Antibody Fv variants against bacterial thioredoxin

The target was bacterial thioredoxin, a small protein that reduces disulfide bonds. The site covered its active-site tryptophan, the start of the following helix and neighbouring loops.

Target: MSHAIPKVTDAEFPGMVLGGGRPSVVDFWATWCAPCRQLDGILEEMARSYEGKISFYKVDVNESAGTASRYAVRSIPTLLFFDGGEVVDQAVGAISREDIEEKLRQLAAGG

Starting Fv: VH: QVQLVQSGAEVRKPGASVKVSCKASGDSFSDHLISWVRQAPGQGLEWMGSIFAKYDWRAYAQKFQGRVTITADESTSTAYMELSSLRSEDTAIYYCARSDTDNNVLDSWGKGTLVTVSS VL: DIQMTQSPSTLSASIGDRVTITCRASEGIFNWLAWYQQKPGKAPKLLIYKASSLQSGAPSRFSGSGSGTDFTLTISSLQPDDFATYYCQQTFSIVLTFGGGTKLEIK

Computed backbone of the complex, before any changes:
């Protein structure tokens, strides 16, 4: 199946992200955001490396404004890191591959 | 080729509000992010907020949250910036600018609107 | 927000000099960095995008370099028209931030 990170709508978010059994990473983005598209490529590689350990999702801030508002996402791209249904970390702005990898290691270790 | 035409200079007293307009002529208005950037005398550039009219999407700098409102009228290709509870520190030139979609740079700028806040 | 630290704040130079202005981002921004030139009484004008790409119509004596957090604008041989203020700006986040500016003055 495709390795693309699945898009999650406002209606799907509670069940998929908050109700999921694994930690997750949510990428807040928009189709018109060129830097967001660059980050998406990096995250797809990471999603393959953490398959089975961390779930990856993306939220289009135009289509799913309710979720972006709920988590006070002021800028894009933004990554939110979830564990146990709660935000445990974030990255607001450009993150190097190394920075993303460290945050994922922390998330997979439980904290 | 787009041109951004801004409304004329304004003088206000402290505590008042001001609303500056930015009309785009030429290419599509609603397909681009429109940003408001101000510059106080002798100071640098300070982003206030942006709007993407097609998506009804807005973002504001934290410093101005609660005091700035950015709106757009797609039918007239006009963006507006309203700043409330004015203080003398709000004396500045207020620019509107348009982002290109590929590089996220401000490639077109209005000439600026001087807003003077004085007692 | 991604903070941009620009140096020097003022630079005095002579016509013909090679001039270097630096910009540092508080977070990695890959190459999403722009440079603007502003003359007194005028709006800023885009010179460089994506760290090193020269904007159409900008003089070839301007060049940009850098990636990650550290960026440089270079003017290879300063001309009278280049005395202005220069700003860097990160273009990665839609929360736009600018460097504090470098005023380039005639010596």
């Amino acid at each position: 199946m495709s390795h693309a990170i699945p898009k999650v709508t406002d209606a799907e978010f509670p069940g998929m992200v908050l109700g999921g059994g694994r930690p997750s990473v949510v990428d807040f983005w928009a189709t018109w955001c060129a830097p967001c598209r660059q980050l998406d490529g990096i995250l797809e590689e990471m999603a393959r490396s953490y398959e089975g350990k961390i779930s990856f999702y993306k939220v289009d801030v135009n289509e799913s404004a309710g979720t972006a508002s709920r988590y006070a996402v002021r800028s894009i791209p933004t990554l939110l890191f979830f564990d146990g249904g709660e935000v445990v970390d974030q990255a607001v702005g450009a993150i190097s591959r190394e920075d993303i990898e460290e945050k994922l290691r922390q998330l997979a270790a439980g904290g | 080729q787009v041109q951004l035409v801004q409304s004329g200079a304004e003088v206000r007293k402290p505590g008042a509000s001001v609303k500056v307009s930015c009309k785009a002529s030429g290419d599509s208005f609603s397909d681009h992010l429109i940003s408001w950037v101000r510059q106080a005398p002798g100071q640098g550039l300070e982003w206030m907020g942006s709007i993407f009219a097609k998506y009804d999407w807005r973002a504001y700098a934290q410093k101005f949250q609660g005091r700035v409102t950015i709106t757009a009228d797609e039918s007239t290709s006009t963006a507006y910036m309203e700043l409330s509870s004015l203080r003398s520190e709000d004396t500045a030139i207020y620019y509107c600018a348009r982002s290109d979609t590929d590089n996220n740079v401000l490639d077109s700028w209005g000439k600026g609107t001087l807003v003077t806040v004085s007692s | 927000d991604i903070q941009m630290t620009q140096s020097p704040s003022t630079l005095s130079a002579s016509i013909g000099d090679r001039v270097t202005i630096t910009c540092r981002a508080s977070e990695g921004i890959f190459n999403w960095l722009a440079w603007y030139q502003q003359k007194p009484g005028k709006a800023p004008k885009l010179l460089i995008y994506k760290a090193s790409s020269l904007q159409s119509g900008a003089p070839s004596r301007f060049s940009g370099s850098g990636s990650g957090t550290d960026f440089t604008l270079t003017i290879s041989s300063l001309q009278p028209d280049d005395f202005a203020t220069y700003y860097c700006q990160q273009t990665f986040s839609i929360v736009l931030t600018f460097g504090g500016g470098t005023k380039l003055e005639i010596k």

All structures and outcomes here were computed, and none was measured. Numbering runs sequentially along each chain, not by an antibody scheme.

Initially, VH Leu33, Phe52, Tyr55 and Trp57 surrounded target Trp32. VL CDR1 met the helix around target Pro35 and Gln38, and VL CDR3 lay against the loops carrying target Ile76 and Ala94. Each variant was made from and compared with the template, the best design so far.

1. VH Y55V with VL I29F+F30T was predicted to destabilize the complex, so the template stayed. VH Val55 kept target Asn62 but lost target Trp32. VL Thr30 only grazed target Gln38, where phenylalanine had packed against Gln38 and Ile42, and VL Phe29 found no steady partner. The lost aromatic packing may have outweighed new contacts with the target helix.

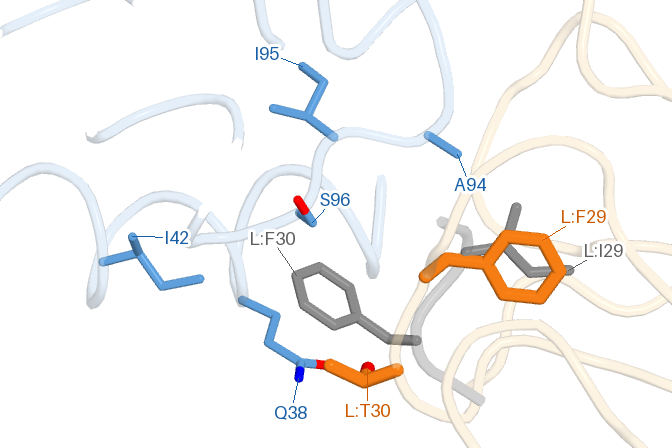
VL F30T+I29F near target Gln38, Ile42 and Ala94, with old side chains gray, new ones orange and target residues blue. Dashes in these pictures mark polar contacts in a single prediction; the text follows the consensus of the predictions, so the two can differ.

2. VL F92L+V95L was predicted to destabilize the complex greatly and was dropped. VL Phe92 had covered target Pro35, Pro77, Gly93 and Ala94, while VL Val95 met target Ser75. The leucines kept the hydrophobic character but changed the shape, and no reliable binding arrangement emerged.

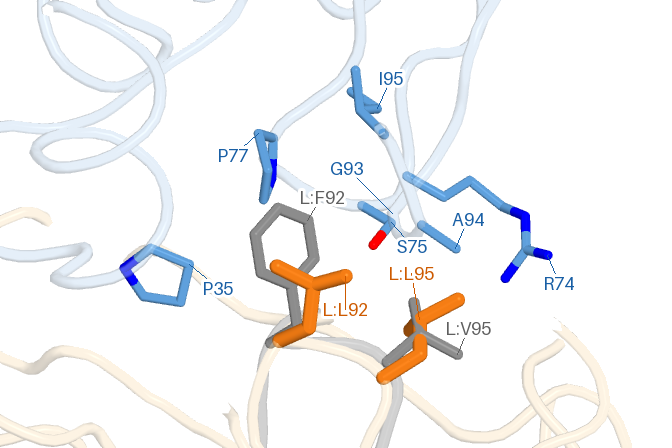
VL F92L+V95L near target Pro35, Ser75, Pro77 and Ala94.

3. VH A59Q+T101F with VL W32Y brought a large predicted destabilization and was rejected. VL Trp32 had rested on target Ala34 and Pro35 and hydrogen-bonded to Gln38, a combination tyrosine may not reproduce. Both VH edits enlarged marginal contact residues, and the modelled complex was too uncertain to locate the cause.

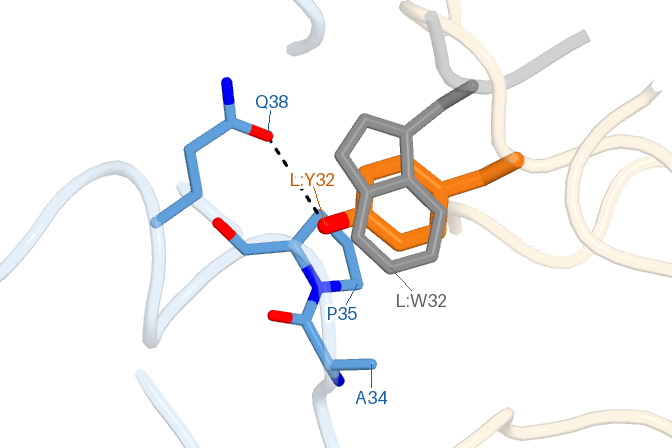
VL W32Y near target Ala34, Pro35 and Gln38.

4. VH D102N with VL I29N+S93R was predicted to destabilize the complex strongly and was discarded. The original residues had only brushed the target, so their contacts did not explain why the Fv could no longer be placed reliably.

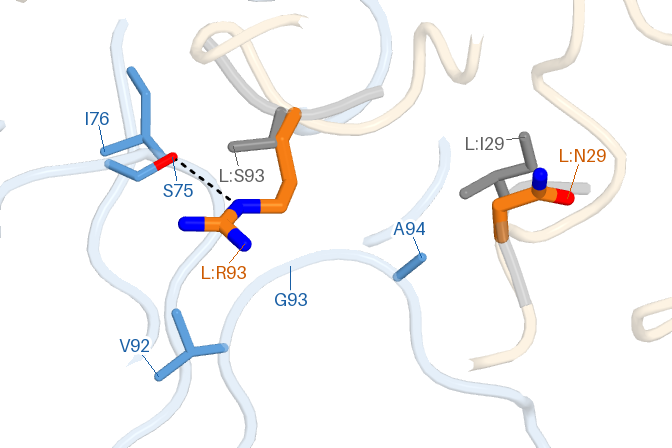
VL S93R+I29N near target Ser75, Ile76 and Ala94.

5. For VH L33I with VL G28S+F30L, the prediction was a much less stable complex, and the template stood. VH Leu33 had touched target Trp32, and VL Phe30 target Gln38 and Ile42. Altered branching or loss of the flexible VL Gly28 might have disturbed the loops, but there was no dependable structure to check.

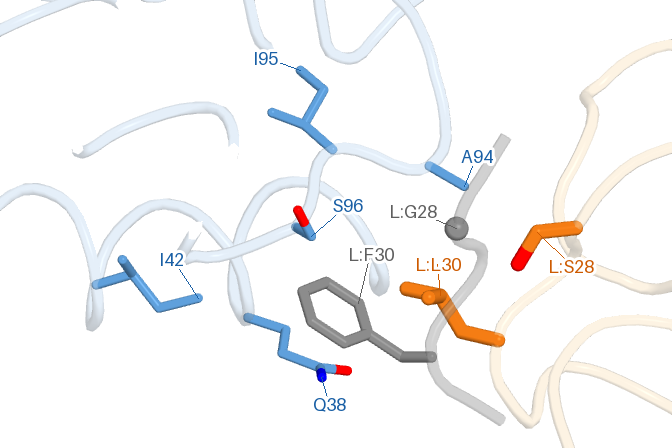
VL F30L+G28S near target Gln38, Ile42 and Ala94.

6. VL F30E+F92L was predicted to destabilize the complex severely and was not kept. It removed the rings lying against target Gln38 and Ile42 and against target Pro35 and Pro77. Glutamate may have suited its partly nonpolar surroundings poorly, although the binding geometry was unresolved.

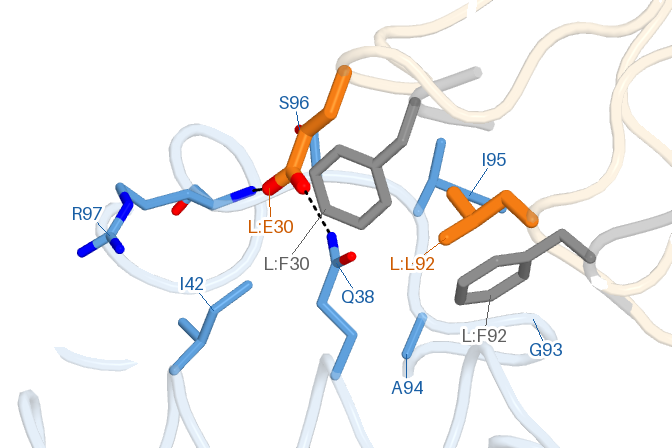
VL F92L+F30E near target Gln38, Ile42, Gly93 and Ala94.

7. VH L33P with VL V95P sharply destabilized the modelled complex and was set aside. The replaced residues had contacted target Trp32 and Ser75, respectively. Proline restricts the backbone and removes its amide hydrogen, which could explain the lack of a well-defined interface.

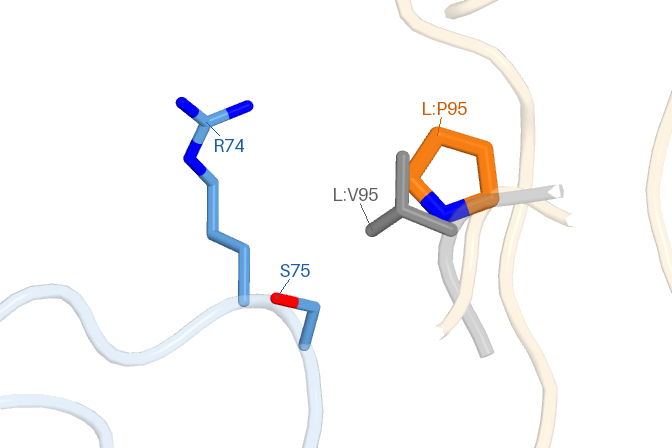
VL V95P near target Arg74 and Ser75.

8. With VL E27D+F92P+I94Y, predicted stability fell steeply, leaving the template unchanged. VL Ile94 had fitted against target Trp32, Ser75 and Ile76, with a backbone hydrogen bond to Ile76, whereas VL Glu27 had no steady contact. Tyrosine's bulk or the nearby proline may have disrupted that pairing, but the Fv's placement was uncertain.

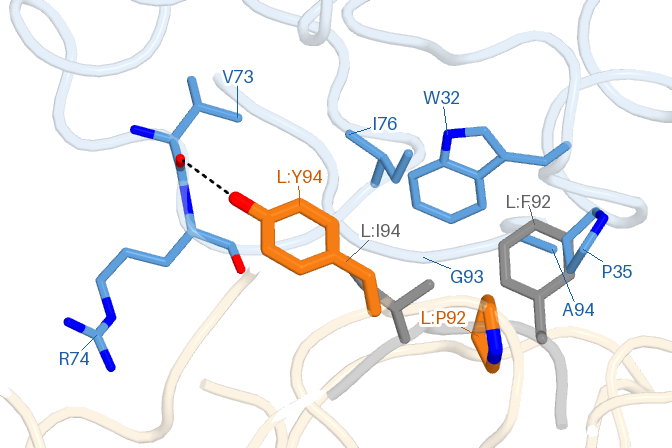
VL I94Y+F92P near target Trp32, Pro35 and Ile76.

9. VH F52V with VL F30L+I94V was predicted to stabilize the complex and became the template. Both valines preserved their predecessors' contacts, while VL Leu30 shifted from the helix to target Ala94 and Ser96. VH Thr101 gained a backbone hydrogen bond to target Arg37, VH Asn104 met target Pro35, and VL Trp32 added packing against target Gln38. Together, the smaller side chains may have let the Fv settle differently.

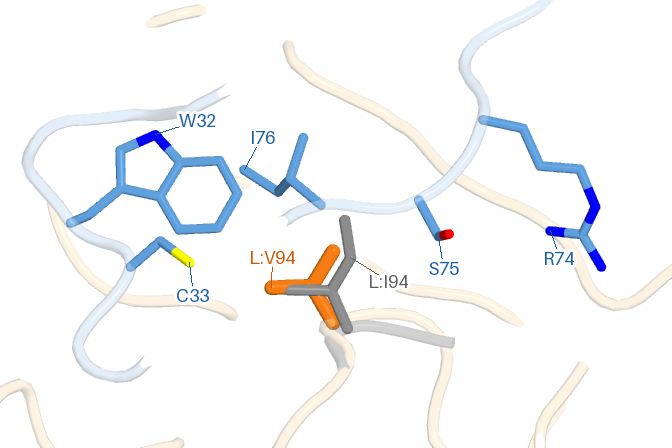
VL I94V near target Trp32, Cys33, Ser75 and Ile76.

10. VH T101K with VL S93T stabilized the predicted complex and was carried forward. VH Lys101 kept the backbone bond to target Arg37, VL Thr93 added a glancing contact with target Pro77, and VL Val94 lost its packing against target Ser75. These small changes did not explain the gain.

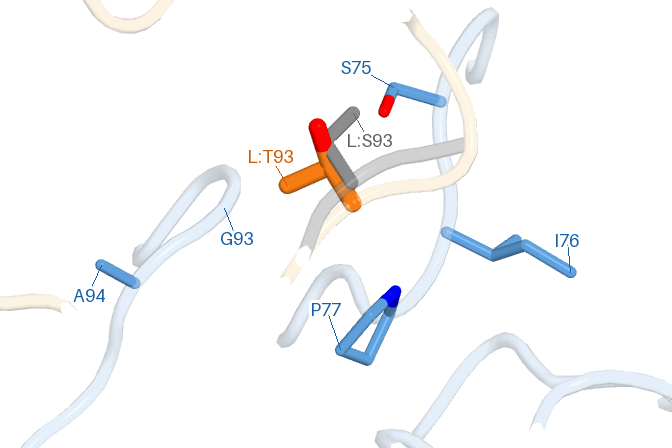
VL S93T near target Ser75, Ile76 and Pro77.

11. VL F92G+V95F was predicted to stabilize the complex, and both edits entered the template. VL Gly92 traded packing against target Pro35, Pro77 and Ile95 for a backbone-to-backbone hydrogen bond with target Ala94, which VL Trp32 now also touched. VL Phe95 reached target Arg74 as well as Ser75. Removing one ring may have let the backbones approach, while the new ring offered arginine a flat surface.

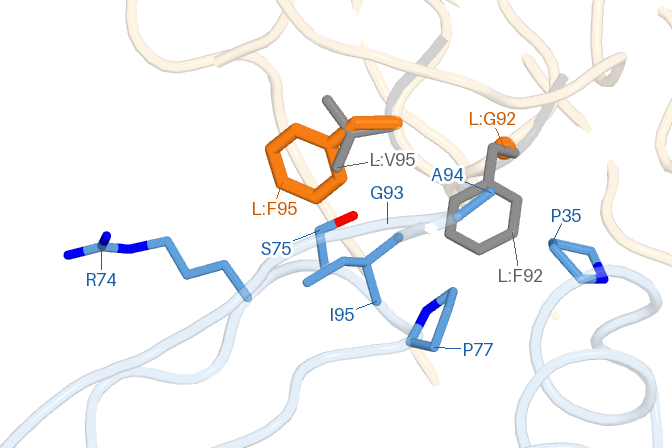
VL F92G+V95F near target Pro35, Arg74, Ser75 and Ala94.

12. VH Y55S with VL L30R lowered predicted stability and was dropped. VL Arg30 retained leucine's partners and added hydrogen bonds to target Gln38 and the backbone of target Ala94 and Ile95. VH Ser55, however, lost target Trp32, as valine had earlier. The new bonds, which must compete with water, perhaps could not repay that loss.

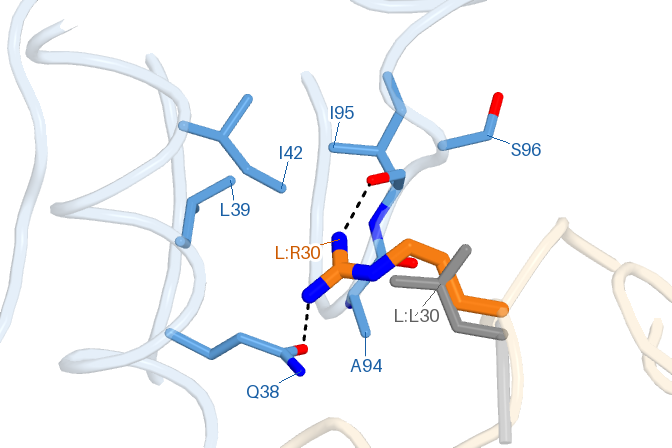
VL L30R near target Gln38, Ala94, Ile95 and Ser96.

13. VH V52F+W57V was predicted to destabilize the complex greatly and was rejected. Both positions still touched target Trp32, and VH Val57 added target Asn62, but VL Phe95 lost target Arg74 while gaining a backbone bond to Ser75. Valine probably replaced the broad indole surface poorly, though the restored VH Phe52 may also have contributed.

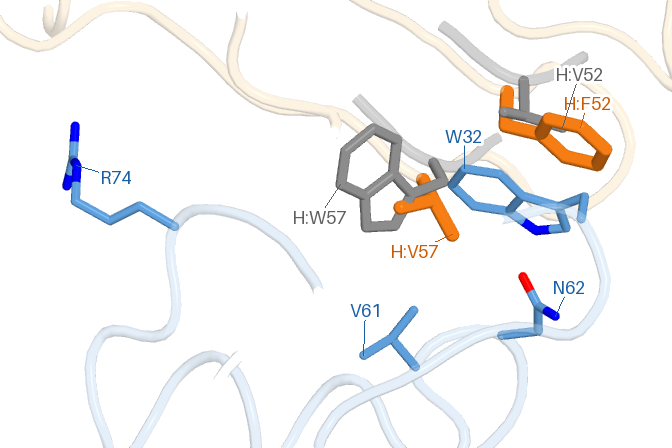
VH W57V+V52F near target Trp32, Asn62 and Arg74.

14. VH W57L with VL W32F+T91L gave a far less stable predicted complex, so the template held. VH Leu57 still met target Trp32, and VL Leu91 remained marginal. VL Phe32 preserved the packing but, lacking an indole NH, lost the bond to target Gln38. VH CDR3 gained hydrogen bonds, while packing from VH Asn104 to target Pro35 and VL Val94 to target Cys33 disappeared. Either tryptophan replacement could have been costly.

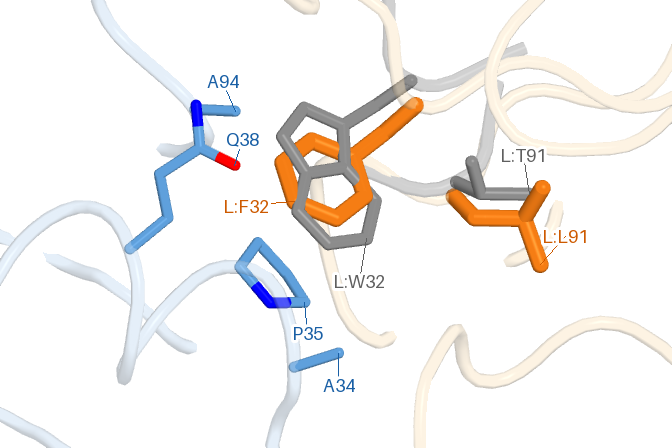
VL W32F+T91L near target Ala34, Pro35 and Gln38.

15. VL L30I+G92F+F95V was predicted to destabilize the complex and was not adopted. VL Phe92 lay against target Gly93, Ala94 and Ile95 without glycine's backbone bond. VL Val95 lost target Arg74, and VL Ile30 exchanged target Ala94 for Ile95. This supported the value of VL Gly92 and Phe95 without separating their effects.

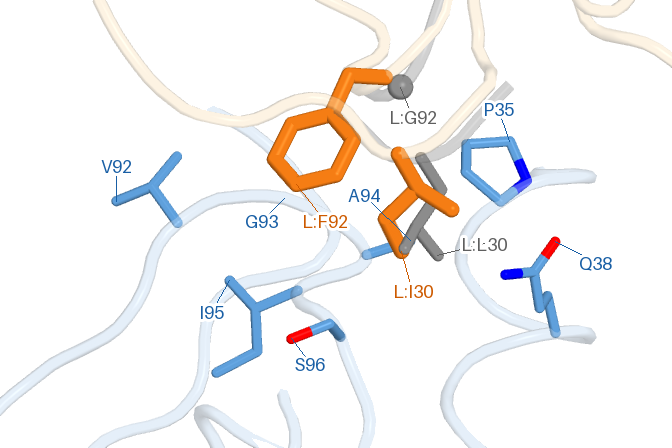
VL G92F+L30I near target Gly93, Ala94, Ile95 and Ser96.

16. VL I29N+G92L destabilized the modelled complex and was discarded. VL Leu92 kept the backbone bond to target Ala94 and added packing there, so that bond did not require glycine. VL Asn29 lost only a faint contact with the same residue. The contacts left the result unexplained, although a polar residue at VL 29 might have unsettled its loop.

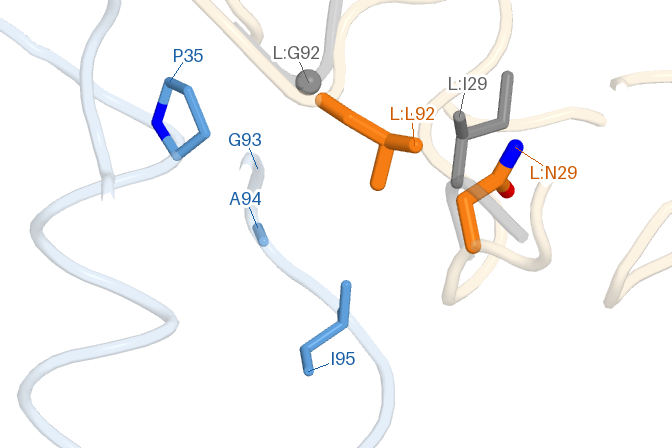
VL G92L+I29N near target Pro35, Gly93 and Ala94.

The best design was variant 11, carrying VH F52V+T101K and VL F30L+F92G+S93T+I94V+V95F. Its interface was modelled with confidence, and its complex was predicted to be far more stable than the starting one.

Final Fv: VH: QVQLVQSGAEVRKPGASVKVSCKASGDSFSDHLISWVRQAPGQGLEWMGSIVAKYDWRAYAQKFQGRVTITADESTSTAYMELSSLRSEDTAIYYCARSDKDNNVLDSWGKGTLVTVSS VL: DIQMTQSPSTLSASIGDRVTITCRASEGILNWLAWYQQKPGKAPKLLIYKASSLQSGAPSRFSGSGSGTDFTLTISSLQPDDFATYYCQQTGTVFLTFGGGTKLEIK

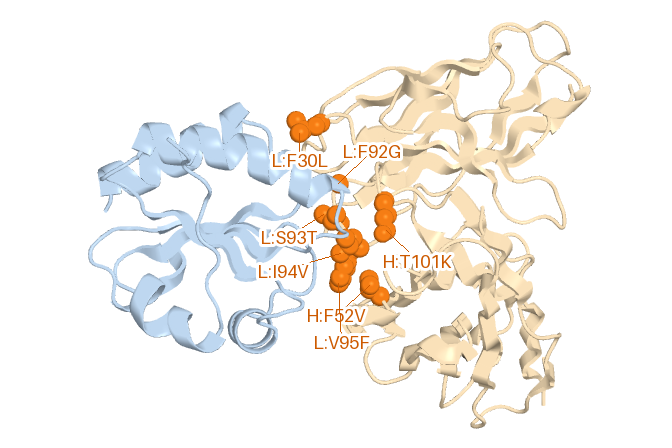
The final complex, with the target pale blue, the binder pale orange and side chains that differ from the start as orange spheres.

The predictions favored a hydrophobic enclosure of target Trp32, with aromatic VH Tyr55 and Trp57 beside aliphatic VH Leu33, VH Val52 and VL Val94. At the target helix, they favored VL Trp32, which both packed and hydrogen-bonded to Gln38, supported by VH Lys101 and Asn104. Along the target loops, they favored small residues pairing backbone to backbone, VL Gly92 with target Ala94 and VL Val94 with target Ile76. These were flanked by aromatic VL Phe95 at target Arg74 and aliphatic VL Leu30 at target Ala94 and Ser96.

Because edits always came in groups, each positional preference remained an inference. On that basis, the predictions argued against shrinking VH Tyr55 or Trp57, replacing VL Trp32, putting proline in the contact loops or making VL Ile29 polar. Extra hydrogen bonds did not rescue variants that gave up aromatic residues around target Trp32.